Designing a minibinder against an Oscillospiraceae calcineurin-like phosphoesterase domain

Here is our target, a calcineurin-like phosphoesterase superfamily protein: MDAIKQMVKVAGFISDVHAEDIIFETSIMFFKRQGIKDIYCLGDFCDGYGNVDRIISRARNEGIISVKGNHDIWCLGGIMRNMPDSMTLADLSNDSIDFLKSLPKTREITTSTGSVLLCHGILDNEMARVCSDDYGYAIESNDDLQMFINGSYPSIMINGHTHRKMVKQIQDKTIINVGTLFREHNPSLTIVDFENKNVYFYDIIGGIVKDEPEVIELK

And here is our starting binder, 92 residues long: GPEKEDGLTIKVKDENGEPATYYIKAKTKANGEITFSVYLIKNGKKTFIKDIDKARAILKKYMKPLMEMLDIDKAEFKQLMDELSDEKLKED

Here is the predicted structure of the unmutated complex.
Amino acid sequence: MDAIKQMVKVAGFISDVHAEDIIFETSIMFFKRQGIKDIYCLGDFCDGYGNVDRIISRARNEGIISVKGNHDIWCLGGIMRNMPDSMTLADLSNDSIDFLKSLPKTREITTSTGSVLLCHGILDNEMARVCSDDYGYAIESNDDLQMFINGSYPSIMINGHTHRKMVKQIQDKTIINVGTLFREHNPSLTIVDFENKNVYFYDIIGGIVKDEPEVIELK
Amino acid sequence: GPEKEDGLTIKVKDENGEPATYYIKAKTKANGEITFSVYLIKNGKKTFIKDIDKARAILKKYMKPLMEMLDIDKAEFKQLMDELSDEKLKED
Repeated sequence: MDAIKQMVKVAGFISDVHAEDIIFETSIMFFKRQGIKDIYCLGDFCDGYGNVDRIISRARNEGIISVKGNHDIWCLGGIMRNMPDSMTLADLSNDSIDFLKSLPKTREITTSTGSVLLCHGILDNEMARVCSDDYGYAIESNDDLQMFINGSYPSIMINGHTHRKMVKQIQDKTIINVGTLFREHNPSLTIVDFENKNVYFYDIIGGIVKDEPEVIELK
Repeated sequence: GPEKEDGLTIKVKDENGEPATYYIKAKTKANGEITFSVYLIKNGKKTFIKDIDKARAILKKYMKPLMEMLDIDKAEFKQLMDELSDEKLKED
């Protein structure tokens, strides 16, 4: 007997955390103050200046459902950029490594709008990207995007990777990019109200979540 | 455009299962030309990989992080690999 699947009416989304443990905590506290029960993270916990172990411990304790990003894959694979914010496996506890290994590349959730696809890039390609200013040939030549548009996937995909928040409609598909928590790339958090069909982008400025969101209708 | 330099350190295992490290460095010159250095580090010894075919295979294996590092797409990366030569694969 299948249990009746819980339908998500409103949820909080963050992505591209990049070790921003303070901003991550601030985001979680904000979601809780807003009464948001369902919180999702779209990956890239790794490679940044802060404490990834603290972030992962918090994510586990709050039941934050997550997917794997390209920097998580690279960190687990022993790949380190020669940059000040790069991390190695030696920087992570065994519990954090196990958490990252457990993450899938994609998830589907059931919402008031139907099924929604969660991923880091586009579908199972964590490196694929689309931006709000892409048009014409950039859309036509993007094989992963074309697969999403033309395939039998959910009509809504929520992703990250580009660090650029966006709601983009292409044919009958919608892509909601929730941006990043990375301090150098205009950090923000997202609330999606599936029932009332609105996307709320909240800027995080000076470590403080701004009260006035950018509101975009989810069609 | 501006000159820039970046690198990847990749922990691997050799054919005997023993730990080794690849170090890949890329330099972008002012004219946009990109050159690579590929090193094997094992037992504290850093060895330049001068064999073009071997270097190309290593670079292709790590295409995704290299694409991000260089801010290029897959087609641009493929072109760099096709054009890899003694002039483009240089010991640092």

The site centers on target residues Gly78 to Asn82. The binder's first strand runs alongside them, making backbone hydrogen bonds, while its first helix lies against the target's Asn70, His71, Trp74, Ile79, Arg81 and Met127. Plausible as they may look, all the structures and binding effects here are computed, not measured. Every substitution is in the binder, and the starting sequence is our first lead.

Design 1. Following isoleucine 10 to leucine, glutamate 68 to glutamine and methionine 69 to leucine, the complex shows greatly impaired predicted binding. In the lead, Ile10 rests on target Ile79, and Glu68 and Met69 both meet target Arg81. Glutamine cannot keep Glu68's salt bridge, but with no reliable model of the new complex, we cannot apportion blame.

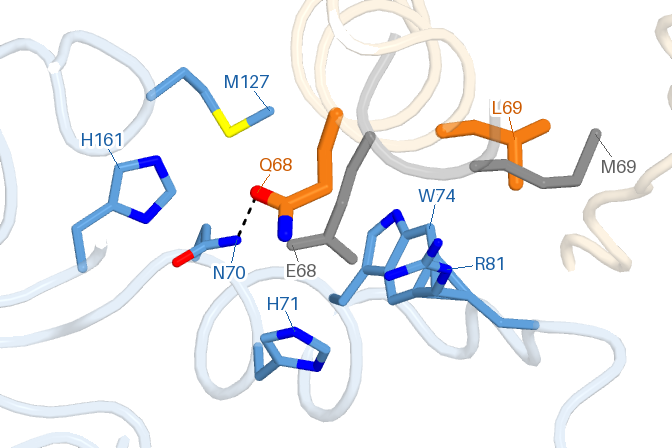
Glutamate 68 to glutamine and methionine 69 to leucine near target His71, Trp74 and Arg81, with old side chains gray, new ones orange and target residues blue. Each close-up shows one of several predicted models, with close polar atoms joined by dashes; a bond that most other predictions lack is treated as absent in the text.

Design 2. Modelling glutamate 68 to aspartate places it above the current lead. The shorter acid keeps the hydrogen bond to target His71, the packing on Trp74 and the salt bridge with Arg81. It loses the bond to target Asn70, and binder Lys64 loses its salt bridge with target Glu126, so the contacts do not explain the gain. We carry Asp68 forward.

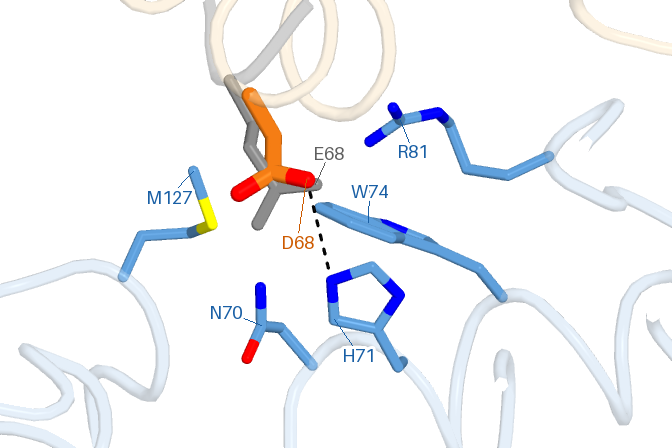
Glutamate 68 to aspartate among target Asn70, His71, Trp74 and Arg81.

Design 3. After isoleucine 10 to threonine, proline 65 to isoleucine and methionine 69 to phenylalanine, the binder is predicted to bind far more loosely. The original residues cover target Ile79, Trp74 and Arg81. Added polarity or bulk could spoil that fit, though the new arrangement is uncertain.

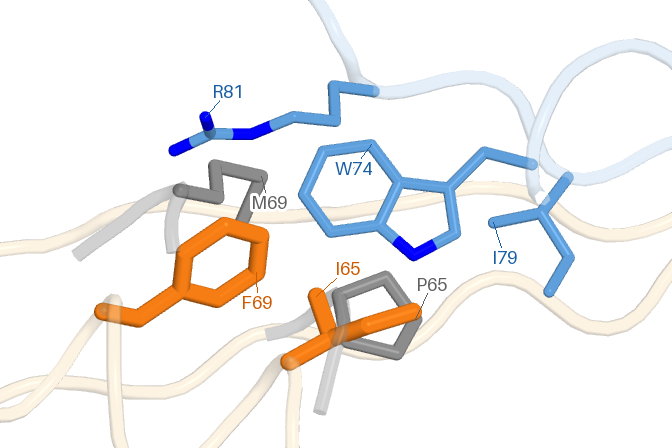
Proline 65 to isoleucine and methionine 69 to phenylalanine beside target Trp74, Ile79 and Arg81.

Design 4. With threonine 9 to leucine, tyrosine 23 to glutamate and lysine 64 to aspartate in place, the binder appears in prediction to outbind the current lead. Leu9 keeps the backbone bond to target Met80 and adds packing against Asn82. Glu23, on the second strand, hydrogen-bonds to that same asparagine, which tyrosine only grazed. Asp64 still touches target Met127, while Asp68 loses its bridge to Arg81. A better grip on Asn82 may be the reason, and we keep all three.

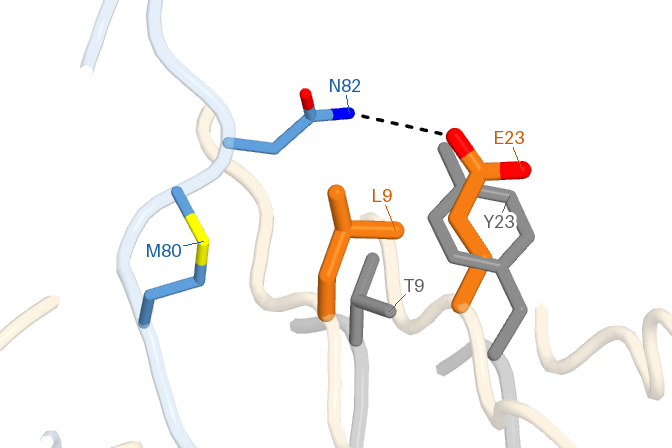
Threonine 9 to leucine and tyrosine 23 to glutamate beside target Met80 and Asn82.

Design 5. Were the binder to take on leucine 8 to phenylalanine, methionine 69 to serine and aspartate 71 to serine, we would expect a large loss of binding. This alters two side chains lying against target Arg81 and removes a loop salt bridge to target Arg129. No trustworthy complex emerges to separate the effects.

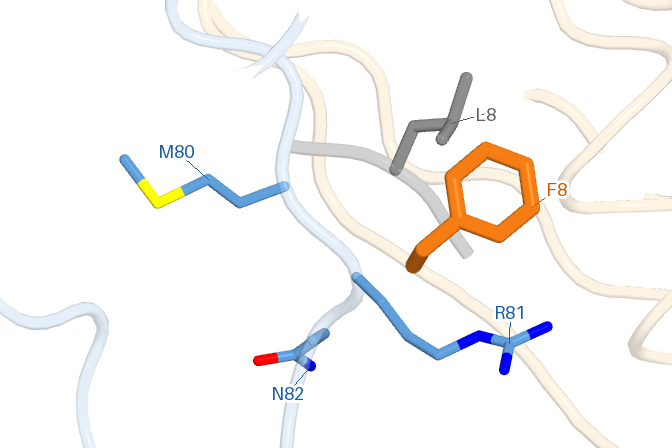
Leucine 8 to phenylalanine near target Met80, Arg81 and Asn82.

Design 6. In the variant with lysine 11 to valine, lysine 29 to aspartate and alanine 75 to glycine, predicted recognition of the target improves over the current lead. Val11 retains the backbone bond to target Gly78 but loses lysine's packing there. Positions 29 and 75 make no lasting target contact, before or after. Valine's preference for strands might help, but the contacts offer no explanation. All three enter the lead.

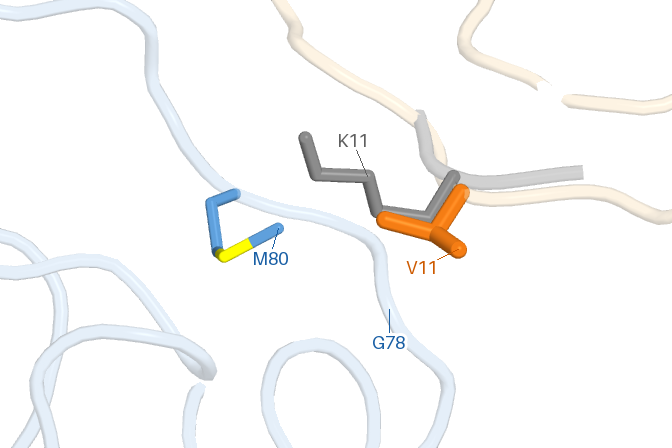
Lysine 11 to valine near target Gly78 and Met80.

Design 7. Following leucine 9 to tryptophan, glutamate 23 to leucine and aspartate 64 to glutamine, computed binding falls sharply, leaving no dependable model. Leucine cannot make Glu23's hydrogen bond to target Asn82, tryptophan may crowd that residue, and the side chain against target Met127 changes too.

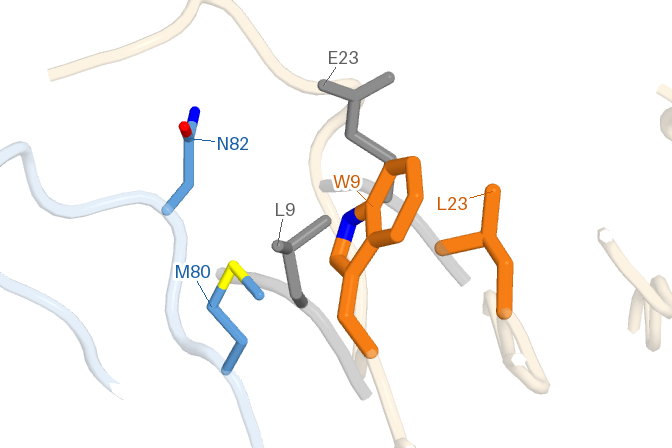
Leucine 9 to tryptophan and glutamate 23 to leucine beside target Met80 and Asn82.

Design 8. Modelling leucine 8 to glutamate, valine 11 to tyrosine and tyrosine 62 to phenylalanine places this design far below the current lead. These positions meet target Arg81, Gly78 and Ile79, respectively. An acid near arginine sounds attractive, but it replaces nonpolar packing, and without a credible complex we cannot judge it separately.

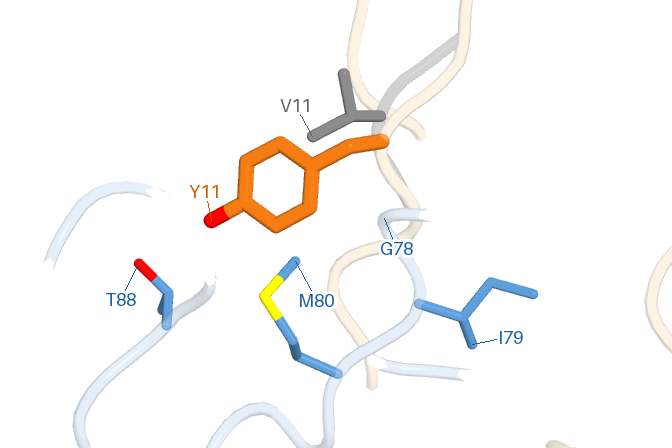
Valine 11 to tyrosine, laid onto the earlier design's pose, near target Gly78, Ile79, Met80 and Thr88.

Design 9. After leucine 8 to tyrosine, aspartate 64 to glycine and aspartate 68 to alanine, the binder likely binds much more loosely, and its predicted position is unreliable. Alanine cannot reproduce Asp68's hydrogen bond to target His71, glycine offers target Met127 no side chain, and tyrosine brings a ring to target Arg81. Any could contribute.

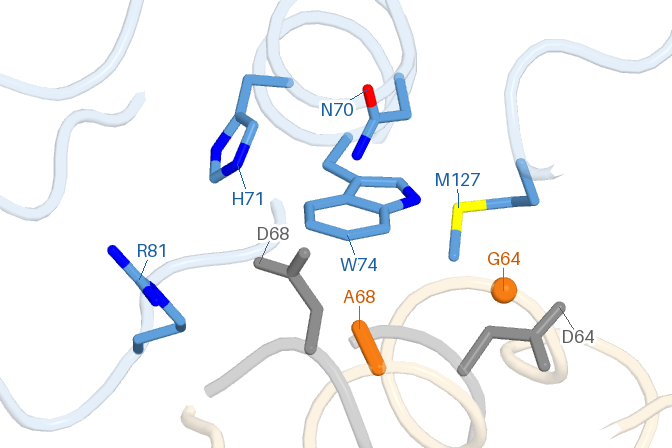
Aspartate 68 to alanine and aspartate 64 to glycine near target His71, Trp74 and Met127.

Design 10. With glycine 7 to histidine in place, the binder is predicted to underperform the current lead by a wide margin. Gly7 makes a backbone bond to target Asn82, and the variant finds no convincing placement. This spot may lack room for a ring, or need a backbone shape that glycine adopts easily.

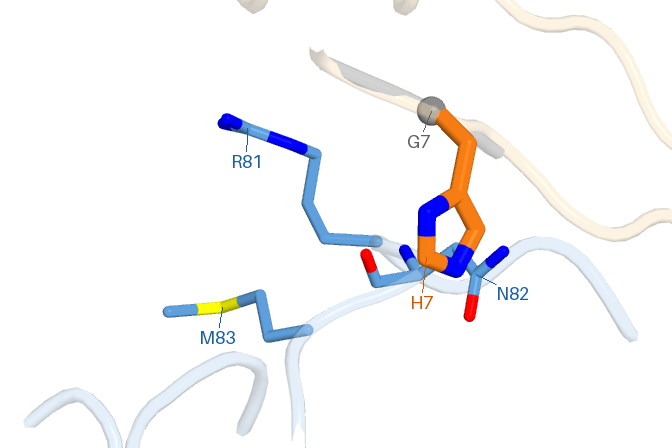
Glycine 7 to histidine, laid onto the earlier design's pose, near target Arg81, Asn82 and Met83.

Design 11. Were the binder to take on aspartate 68 to asparagine, the predicted result would be a major loss of binding. Asp68 bonds to target His71 and rests against Trp74, whereas the variant cannot be placed reliably. Asparagine is almost the same size, so the negative charge, or having two oxygen acceptors, probably matters.

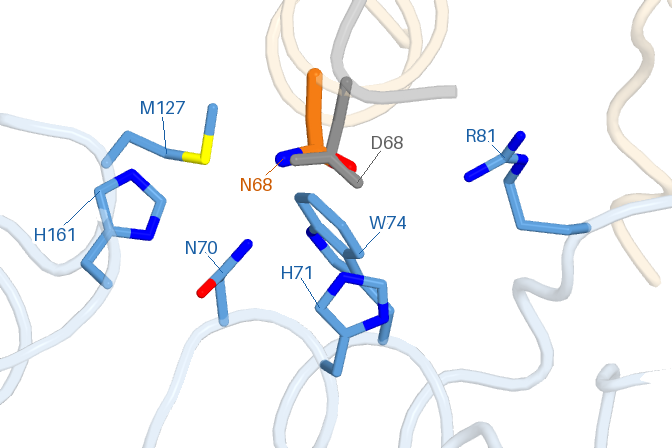
Aspartate 68 to asparagine near target Asn70, His71, Trp74 and Arg81.

Design 12. In the variant with aspartate 6 to glutamate, leucine 8 to phenylalanine and aspartate 68 to proline, modelled recognition is far poorer than in the current lead. The first two alter a salt bridge and packing at target Arg81. Proline removes the acid at target His71 and may distort the binder's helix, though no dependable structure confirms this.

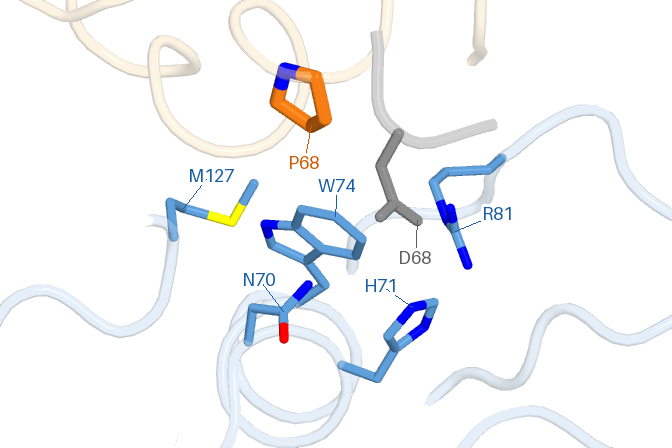
Aspartate 68 to proline near target His71, Trp74 and Arg81.

Design 13. Following leucine 8 to phenylalanine, leucine 9 to methionine and glutamate 23 to aspartate, predicted binding is severely impaired. The new contacts are uncertain, but the lead's packing on target Arg81 and Asn82 is at stake, and aspartate may be too short to reach Asn82.

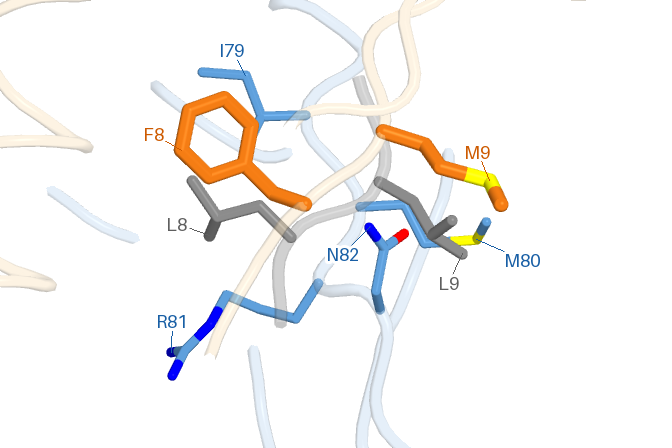
Leucine 9 to methionine and leucine 8 to phenylalanine along target Ile79 to Asn82.

Design 14. Modelling leucine 9 to threonine, valine 11 to asparagine and aspartate 68 to glutamate puts this design far below the current lead. The backbone bonds to target Met80 and Gly78 survive, and Glu68 regains the bridge to target Arg81. But binder Asp6 and Met69 lose that arginine, positions 9 and 23 lose target Asn82, and binder Asp64, now touching target Trp74, approaches the like-charged Glu126. Those costs plausibly outweigh the restored bridge.

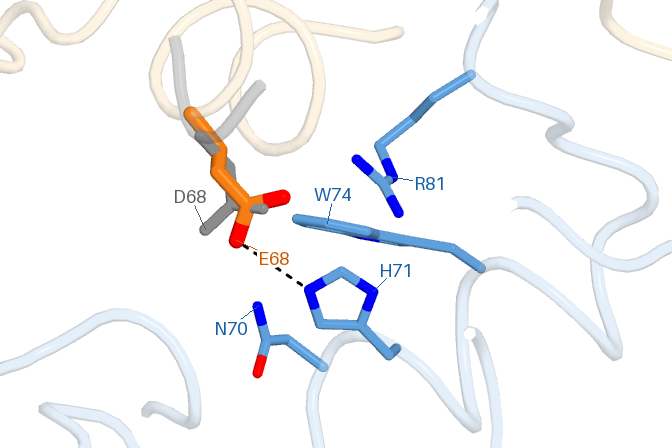
Aspartate 68 to glutamate among target Asn70, His71, Trp74 and Arg81.

Design 15. After leucine 8 to phenylalanine, leucine 9 to phenylalanine and proline 65 to aspartate, we expect much looser binding, and get no reliable complex. Two rings replace the leucines against target Arg81 and Asn82. A charge replaces proline against target Trp74 and Ile79, probably a poor match for that nonpolar patch.

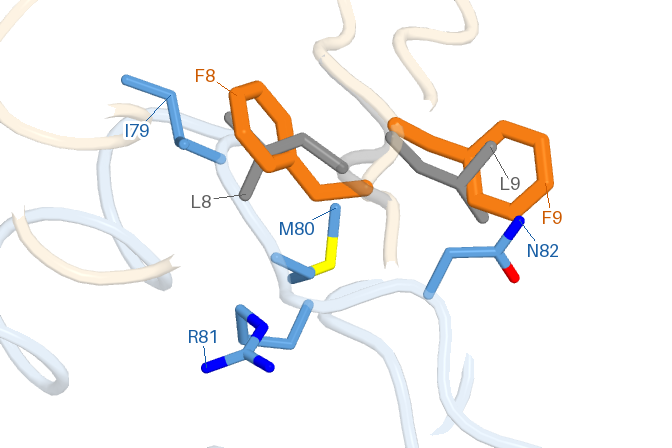
Leucines 8 and 9 to phenylalanine, laid onto the earlier design's pose, along target Ile79 to Asn82.

Design 16. With leucine 9 to phenylalanine, valine 11 to methionine and methionine 69 to aspartate in place, the binder appears in modelling to fall far short of the current lead. Larger side chains may disturb the pairing with target Met80 and Gly78, and Met69's packing on target Arg81 is traded for an acid. The binder's placement is too doubtful to say which matters.

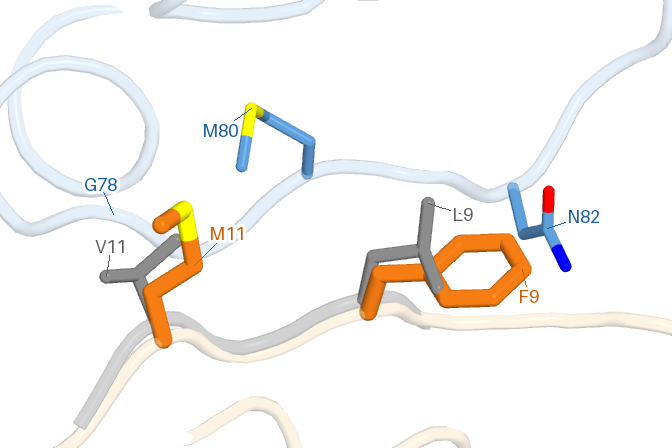
Leucine 9 to phenylalanine and valine 11 to methionine, laid onto the earlier design's pose, near target Gly78, Met80 and Asn82.

Design 17. Were the binder to take on leucine 8 to phenylalanine alone, we would predict a large loss of binding. Leucine lies against target Arg81, and the flat, larger ring presumably fits badly, since no credible complex results. This substitution could by itself account for designs 5, 12, 13 and 15, so they tell us little about their other changes.

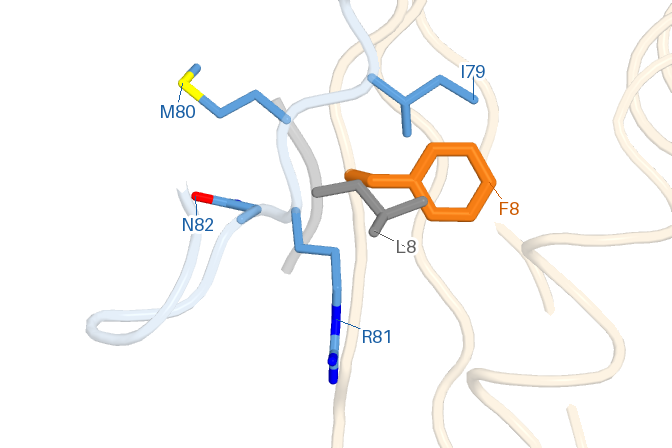
Leucine 8 to phenylalanine along target Ile79, Met80, Arg81 and Asn82.

Design 18. In the valine 11 to proline variant, predicted recognition is much poorer than in the current lead, with no dependable placement. Lysine, valine and asparagine all support a backbone bond to target Gly78. Proline lacks the backbone amide hydrogen and bends strands, so it likely breaks that pairing.

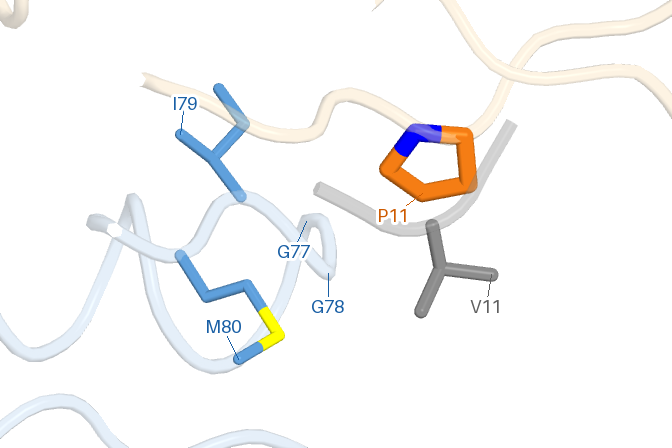
Valine 11 to proline beside target Gly77, Gly78, Ile79 and Met80.

Our best is design 6, which carries Leu9, Val11, Glu23, Asp29, Asp64, Asp68 and Gly75. It is predicted to bind far better than the starting binder, with a confidently modelled interface.

Here is its sequence: GPEKEDGLLIVVKDENGEPATYEIKAKTDANGEITFSVYLIKNGKKTFIKDIDKARAILKKYMDPLMDMLDIDKGEFKQLMDELSDEKLKED

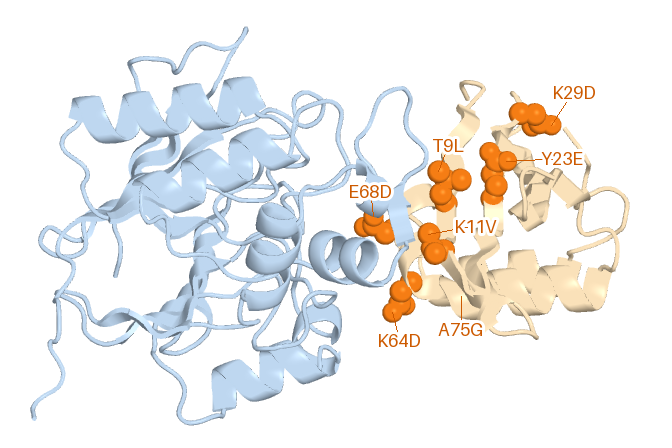
The whole final complex, target pale blue and binder pale orange, with side chains that differ from the start as orange spheres.

So what does this target want? The predictions favor a binder strand whose positions 7, 9 and 11 pair through the backbone with target Asn82, Met80 and Gly78. On the binder's helix, they favor a short acid at 68, against target His71 and Trp74. Single substitutions give the clearest warnings: avoid histidine for Gly7, phenylalanine for Leu8, proline for Val11 and asparagine for Asp68.

The rest is less certain, because those positions changed only in groups. The favored design holds target Asn82 with Leu9 and the hydrogen-bond acceptor Glu23. It covers target Ile79 and Trp74 with the largely nonpolar Ile10, Tyr62 and Pro65, and touches Met127 with Asp64. Around target Arg81, it offers Asp6 for the charge, with Leu8 and Met69 for nonpolar packing.